# A minibinder against an actinomycete heme-binding protein

Target, a heme-binding protein from Actinomycetes: MTEPSLETARTVAEAALAHARHLGINVSVCVVNSRGHELVTLRADGANWFTPGVARDKARTAAALRRDSGALDGMKGSYPELFRLIGEQLPFEPTTLPGGVVHEGETAWAVGVSGATPEQDVACARAGLSAV

Starting binder: DITKDELADRWEVRLKRLLKGVDEELIERMIRKAEKKAKSPEEFRFAFIIVLFRLFPLLEDDDDEDEDEDEEEEQ

A model of the two together, with the target as the first chain:
Amino acid sequence: MTEPSLETARTVAEAALAHARHLGINVSVCVVNSRGHELVTLRADGANWFTPGVARDKARTAAALRRDSGALDGMKGSYPELFRLIGEQLPFEPTTLPGGVVHEGETAWAVGVSGATPEQDVACARAGLSAV
Amino acid sequence: DITKDELADRWEVRLKRLLKGVDEELIERMIRKAEKKAKSPEEFRFAFIIVLFRLFPLLEDDDDEDEDEDEEEEQ
Repeated sequence: MTEPSLETARTVAEAALAHARHLGINVSVCVVNSRGHELVTLRADGANWFTPGVARDKARTAAALRRDSGALDGMKGSYPELFRLIGEQLPFEPTTLPGGVVHEGETAWAVGVSGATPEQDVACARAGLSAV
Repeated sequence: DITKDELADRWEVRLKRLLKGVDEELIERMIRKAEKKAKSPEEFRFAFIIVLFRLFPLLEDDDDEDEDEDEEEEQ
């Protein structure tokens, strides 16, 4: 019930891209619901061809794990078998690349951004979420 | 295909090995609680991830508590 609508997802994605334009960078953004279903994916002109997929991976990871994707790097490094067990539960390979940001709330839907520095990717994702 | 009960059995064994220092009975209870709530093996897989993230911090702070405040239930 608290899953984002397509309209909400589009608003988030456009706000993330607007922030990227403000920063002068070209990124891709993907919004997923709490089950990892892709709701919207946008690639800004000039963003590398692989960035929509990376943004999707970051978003799906954040939603599935209920953690920002960048926050999981420590577990992967210190407890690789535990991280592998997590990946076995998912129909995709989780990533620890920063830029996947989980929505605060009972429903852990998420946005992922790829194409710039890790810090800029996260900033765009947060800007997107702040618009709703 | 694989049932929730079979998944729970496998995960209890693996988590007890991977989370040495975490109370094994707590691991069992949390996995089985998630199993009972999940409506399918697929839902259980996602619920198990949540269980893992609730148990993982206990590994890093093993001397502190107090999740075992079940002793207060003896009133």

All structures and binding effects described here were computed, and none is an experimental finding.

## p.Ile50Leu + p.Phe56Trp

The short version for this pair: better predicted binding. Binder Trp56, in helix 3, kept the phenylalanine's contacts with target Met75, Tyr79 and Leu82, and its larger ring may have covered that hydrophobic patch more fully. Ile50 had grazed target Arg66, whereas Leu50 found no steady partner. Both mutations were carried forward.

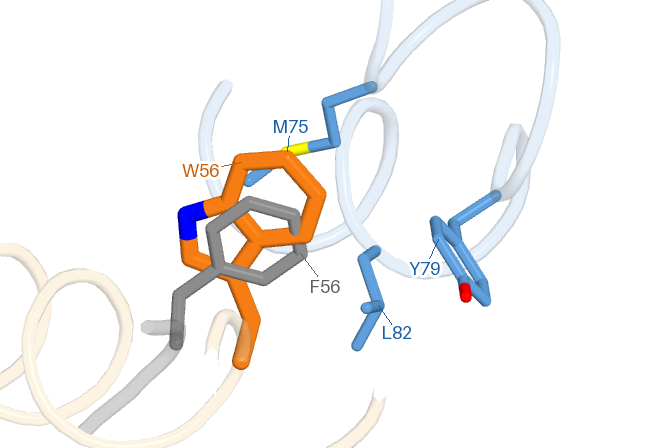
p.Phe56Trp beside target Met75, Tyr79 and Leu82, with the old side chain gray, the new one orange and target residues blue. Each close-up shows one of several predicted models, with close polar atoms joined by dashes; the description keeps to bonds found in a majority of the models.

## p.Arg45Val + p.Phe53Met

The predicted verdict on this variant was a severely impaired binder. In helix 3, Arg45 had hydrogen-bonded to target Gln89, and Phe53 had rested against target Leu65, Arg67, Leu72 and Ile86. The variant could not be placed reliably, leaving the cause uncertain.

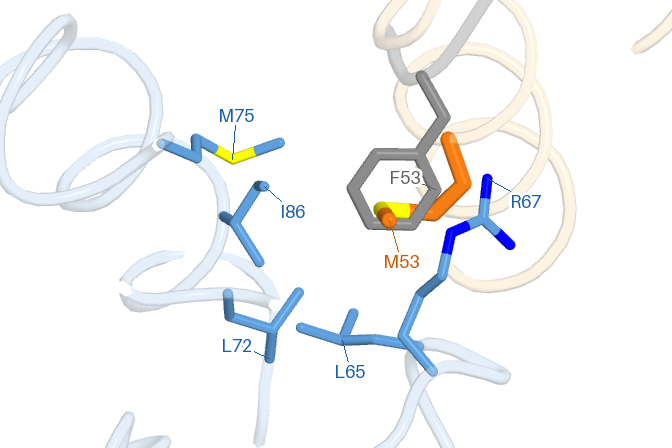
p.Phe53Met with target Leu65, Arg67, Leu72, Met75 and Ile86.

## p.Leu52Ile + p.Pro57Arg

Predicted affinity improved over the incumbent. Binder Ile52 retained target Leu82, Leu85 and Ile86 and added Met75, suggesting a closer hydrophobic fit. Arg57 replaced a proline that lacked steady contacts, perhaps favoring helix 3, although it brought a positive charge near target Arg67. Both were kept, their separate contributions unknown.

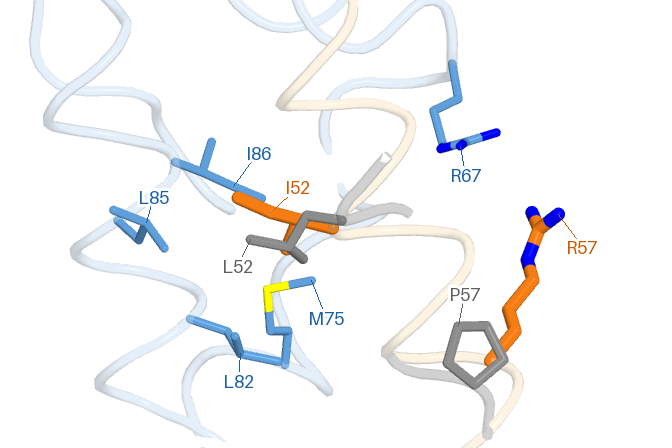
p.Leu52Ile + p.Pro57Arg with target Arg67, Met75, Leu82, Leu85 and Ile86.

## p.Arg14Glu + p.Arg45Ala

Against the target, this form was predicted to perform far worse than the incumbent. Arg14, in binder helix 1, had lain against target Leu85 and formed a salt bridge with Glu88. Glutamate lost the bridge and only brushed target Arg84 and Leu85, while Ala45 gave up the hydrogen bond to target Gln89. Either loss could have mattered.

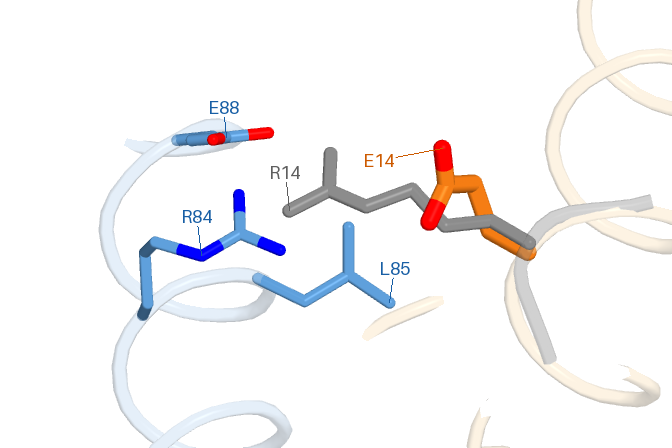
p.Arg14Glu with target Arg84, Leu85 and Glu88.

## p.Leu18Met + p.Arg57Asp

Judged against the incumbent, this variant's modelled hold was neither firmer nor looser. Met18, in helix 1, kept target Glu81 and reached Leu85, which binder Arg14 relinquished. Asp57 removed the like-charge pairing with target Arg67 without forming a steady contact, so that repulsion may have cost little. The incumbent stayed.

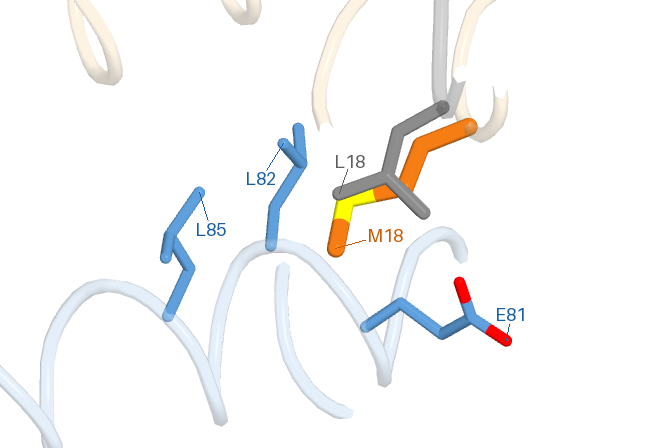
p.Leu18Met with target Glu81, Leu82 and Leu85.

## p.Phe48Met + p.Arg57Tyr

In short, these mutations were predicted to make binding much worse. Phe48, in helix 3, had packed against target Leu85 and Gln89, but neither Met48 nor Tyr57 engaged the target steadily. A new hydrogen bond from binder Glu60 to target Ser78 did not compensate. Losing the ring at 48 seemed the likelier cause.

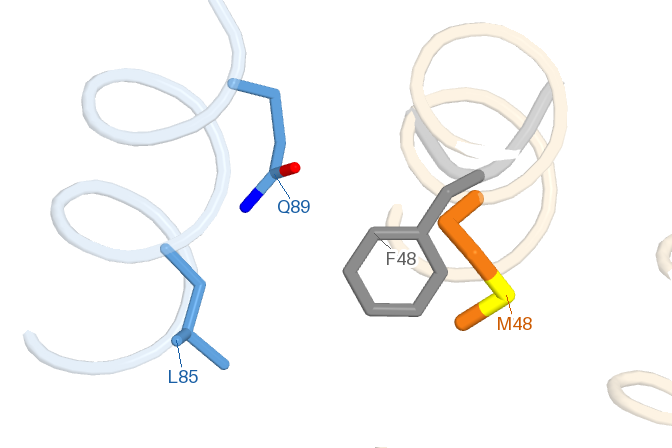
p.Phe48Met with target Leu85 and Gln89.

## p.Ile52Tyr + p.Phe53Glu

The computed verdict here was a badly impaired binder. No dependable binding arrangement emerged. The original binder residues had together covered target Leu65, Leu72, Met75, Leu82 and Ile86, among others, and a bulky phenol and a carboxylate plausibly suited that greasy surface poorly.

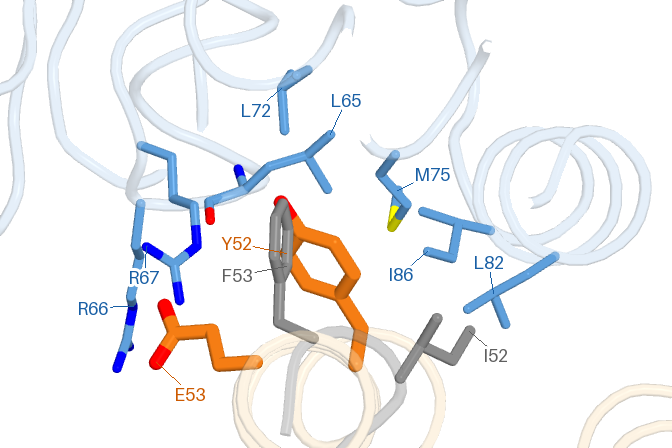
p.Ile52Tyr + p.Phe53Glu with target Leu65, Arg67, Leu72, Met75, Leu82 and Ile86.

## p.Leu19Ile + p.Arg45Glu

Predicted affinity declined steeply from the incumbent. Ile19, in a binder loop, touched target Leu82 as leucine had. Glu45, however, lost the hydrogen bond to target Gln89, the binder shifted, and its Leu15 left target Leu85. The charge reversal was the more probable culprit.

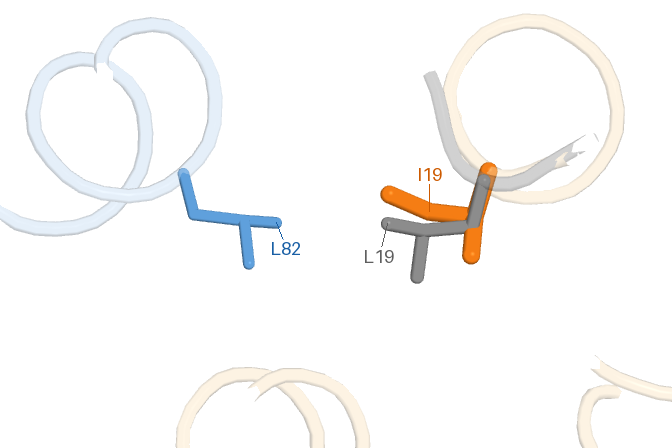
p.Leu19Ile with target Leu82.

## p.Arg14Phe + p.Leu15Phe

This form performed far below the incumbent in the predictions. In helix 1, Phe14 packed against target Glu81 and Leu85, and Phe15 added Leu82 to the leucine's contact with Leu85. The salt bridge to target Glu88 vanished, and extra hydrophobic contact apparently could not replace it, though crowding may also have contributed.

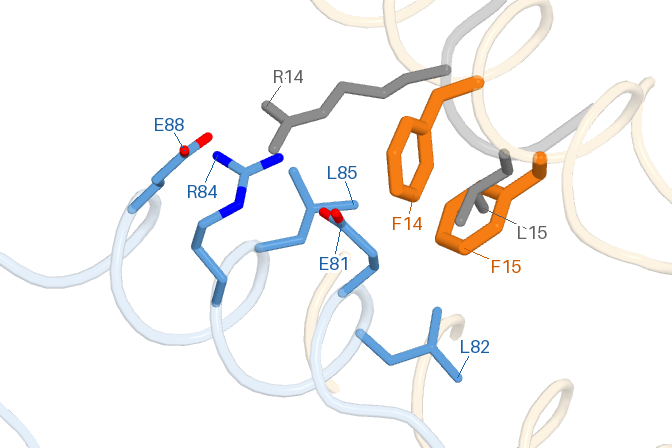
p.Arg14Phe + p.Leu15Phe with target Glu81, Leu82, Arg84, Leu85 and Glu88.

## p.Leu15Trp + p.Arg45Ala

Relative to the incumbent, the expected hold was much looser. Binder Trp15 reached target Leu82 as well as Leu85, while Ala45 scarcely met target Gln89. Binder Phe46 moved from target Ala64 to Arg66, hinting that the bulky indole or the lost hydrogen bond had altered the seating.

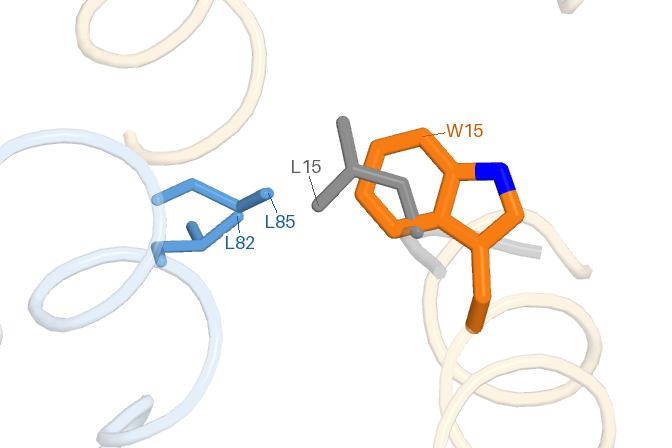
p.Leu15Trp with target Leu82 and Leu85, the old binder laid onto the new pose.

## p.Arg14Asn + p.Arg45Glu

The short version: predicted binding was far weaker. The mutations removed the binder arginines that had engaged target Glu88 and Gln89, and the variant's position was uncertain. Asparagine cannot form a salt bridge, and glutamate cannot replace arginine as a hydrogen-bond donor.

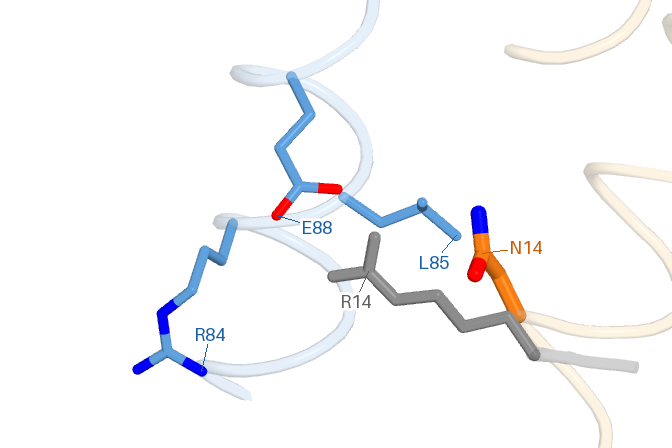
p.Arg14Asn with target Arg84, Leu85 and Glu88.

## p.Arg45Ala + p.Leu59Tyr

The predicted verdict was an equivalent binder, and the incumbent remained. Ala45 packed against target Gln89 without a hydrogen bond, and Tyr59, in helix 3, kept the leucine's contact with target Tyr79. Unless tyrosine offset a loss, the hydrogen bond was dispensable, which pointed to positions 14 and 15 in the earlier Ala45 designs.

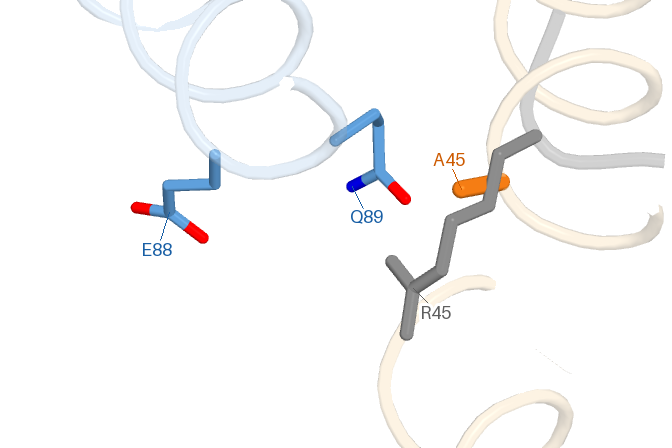
p.Arg45Ala with target Glu88 and Gln89.

## p.Leu15Glu + p.Leu59Asn

Computed affinity fell far below the incumbent's. The binder leucines had met target Leu85 and Tyr79, respectively. Their polar replacements presumably made poor partners for those side chains, but no trustworthy pose was available to show this.

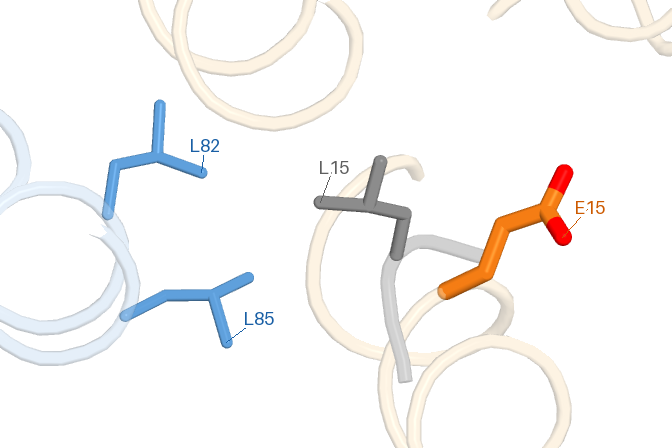
p.Leu15Glu with target Leu82 and Leu85, the variant laid onto the earlier design's pose.

## p.Phe48Leu + p.Phe53Tyr

Against the target, this form was expected to fare much worse than the incumbent. Binder Leu48, like methionine before it, failed to hold target Leu85 and Gln89. Tyr53 kept target Arg67, Ala71 and Leu72 but lost Leu65, Met75 and Ile86, perhaps because its hydroxyl resisted burial.

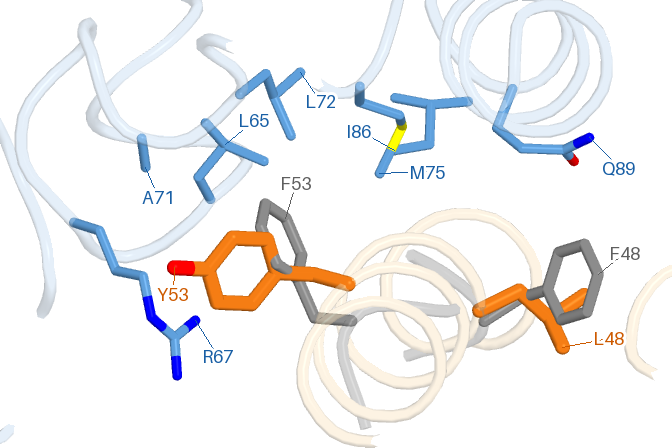
p.Phe48Leu + p.Phe53Tyr with target Leu65, Arg67, Ala71, Leu72, Met75, Ile86 and Gln89.

## p.Leu19Phe + p.Arg45Glu

Beside the incumbent, this variant had a far looser predicted hold. Binder Phe19 preserved the contact with target Leu82, but Glu45 again found no steady partner. Since alanine had been tolerated at 45, the negative charge, near a target helix bearing Glu88, may have been the liability.

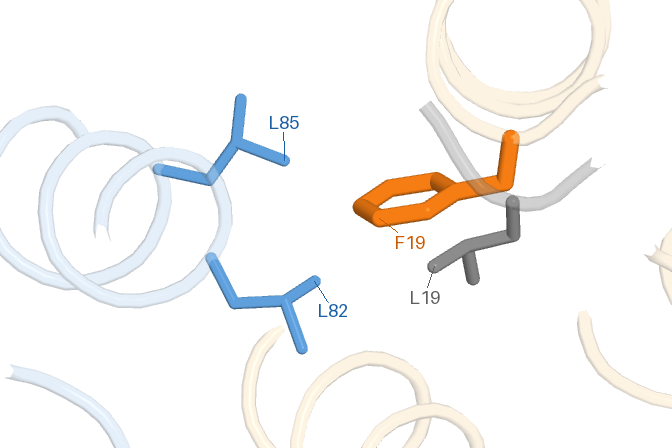
p.Leu19Phe with target Leu82 and Leu85.

## p.Phe46Tyr + p.Ile52Phe

In brief, modelled binding was much worse. Tyr46, in helix 3, kept the phenylalanine's contacts with target Ala64 and Leu90. Phe52 lost target Leu85, while binder residue Ile49 lost target Ile86 and Phe53 lost Ala71 and Met75. A ring at 52 may have pushed its neighbors off the surface.

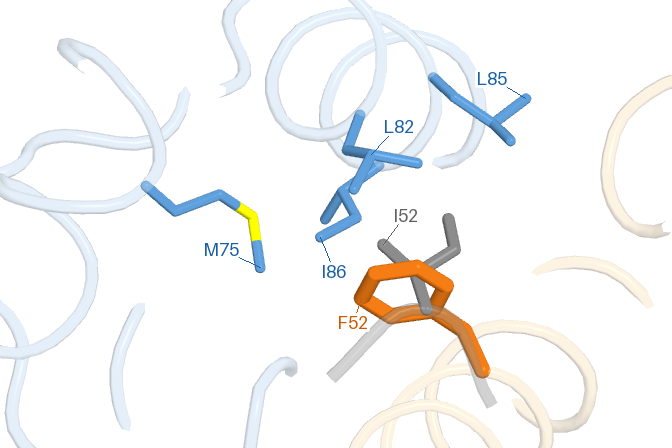
p.Ile52Phe with target Met75, Leu82, Leu85 and Ile86.

## p.Arg45Thr + p.Ile52Tyr

The modelled verdict was a greatly impaired binder. Its placement could not be settled. Besides removing the arginine that had bonded to target Gln89, it repeated the aromatic substitution at binder position 52, strengthening the inference that the site among target Met75, Leu82, Leu85 and Ile86 preferred something compact.

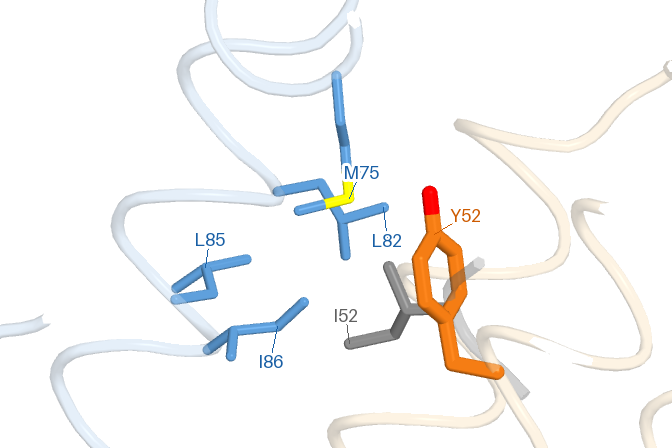
p.Ile52Tyr with target Met75, Leu82, Leu85 and Ile86.

## p.Phe46Arg + p.Ile49Val

Predicted affinity rose above the incumbent's, and both mutations were kept. In helix 3, the smaller Val49 retained target Ile86, Gln89 and Leu90. Arg46 gave up target Ala64 and Leu90 and approached the like-charged Arg35. Binder Leu18, Leu50 and Trp56 gained target Leu82, Leu65 and Leu72, respectively, while Ile52 and Phe53 shed some packing. The contacts did not clearly explain the gain.

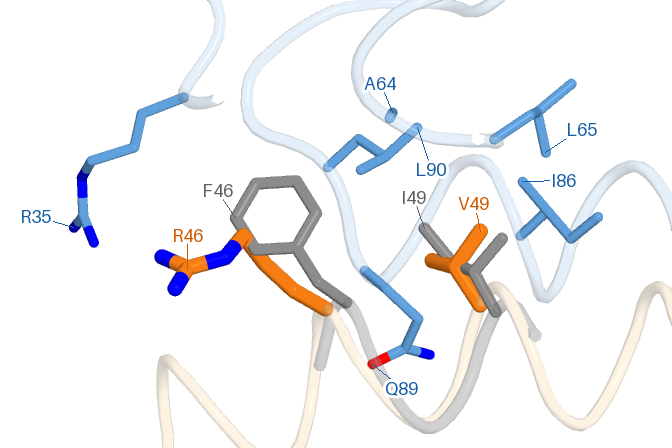
p.Phe46Arg + p.Ile49Val with target Arg35, Ala64, Leu65, Ile86, Gln89 and Leu90.

## What the target wants from a binder

The best design carried p.Phe46Arg + p.Ile49Val + p.Ile50Leu + p.Leu52Ile + p.Phe56Trp + p.Pro57Arg. It was predicted to bind far better than the starting binder, with a confidently modelled interface.

Final binder: DITKDELADRWEVRLKRLLKGVDEELIERMIRKAEKKAKSPEEFRRAFVLVIFRLWRLLEDDDDEDEDEDEEEEQ

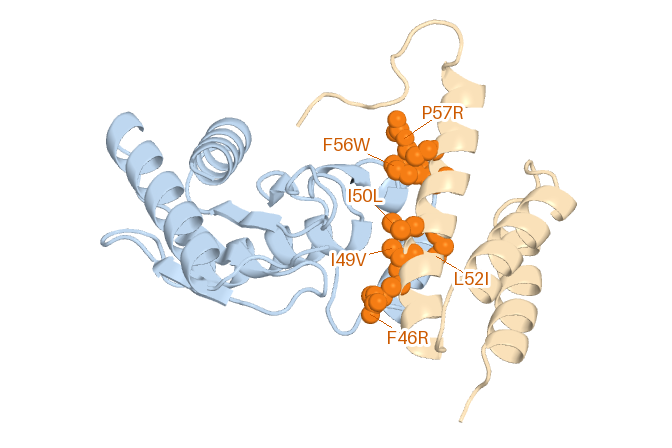
The final complex, with the target pale blue, the binder pale orange and side chains that differ from the start as orange spheres.

Because mutations came in pairs, the preferences at single positions remained inferences. The predictions favored a hydrophobic face on binder helix 3: phenylalanine at 48 against target Leu85 and Gln89, compact aliphatic residues at 49 and 52 around target Ile86, phenylalanine at 53 beside target Ala71 and Leu72, and tryptophan at 56 over target Met75, Tyr79 and Leu82. Leucine or tyrosine served at 59, against target Tyr79.

In helix 1, they favored Arg14 paired with target Glu88 and leucine at 15 against target Leu85, with binder Leu18 and the loop's Leu19 covering target Leu82. Arginine at 45 suited target Gln89, although alanine passed in one pairing, and binder positions 46 and 57 tolerated arginine despite nearby positive charge.

The predictions argued against replacing binder Arg14, Phe48 or Phe53, against aromatic rings at 15 or 52, against glutamate at 45, and against small polar or charged side chains on the hydrophobic contact face.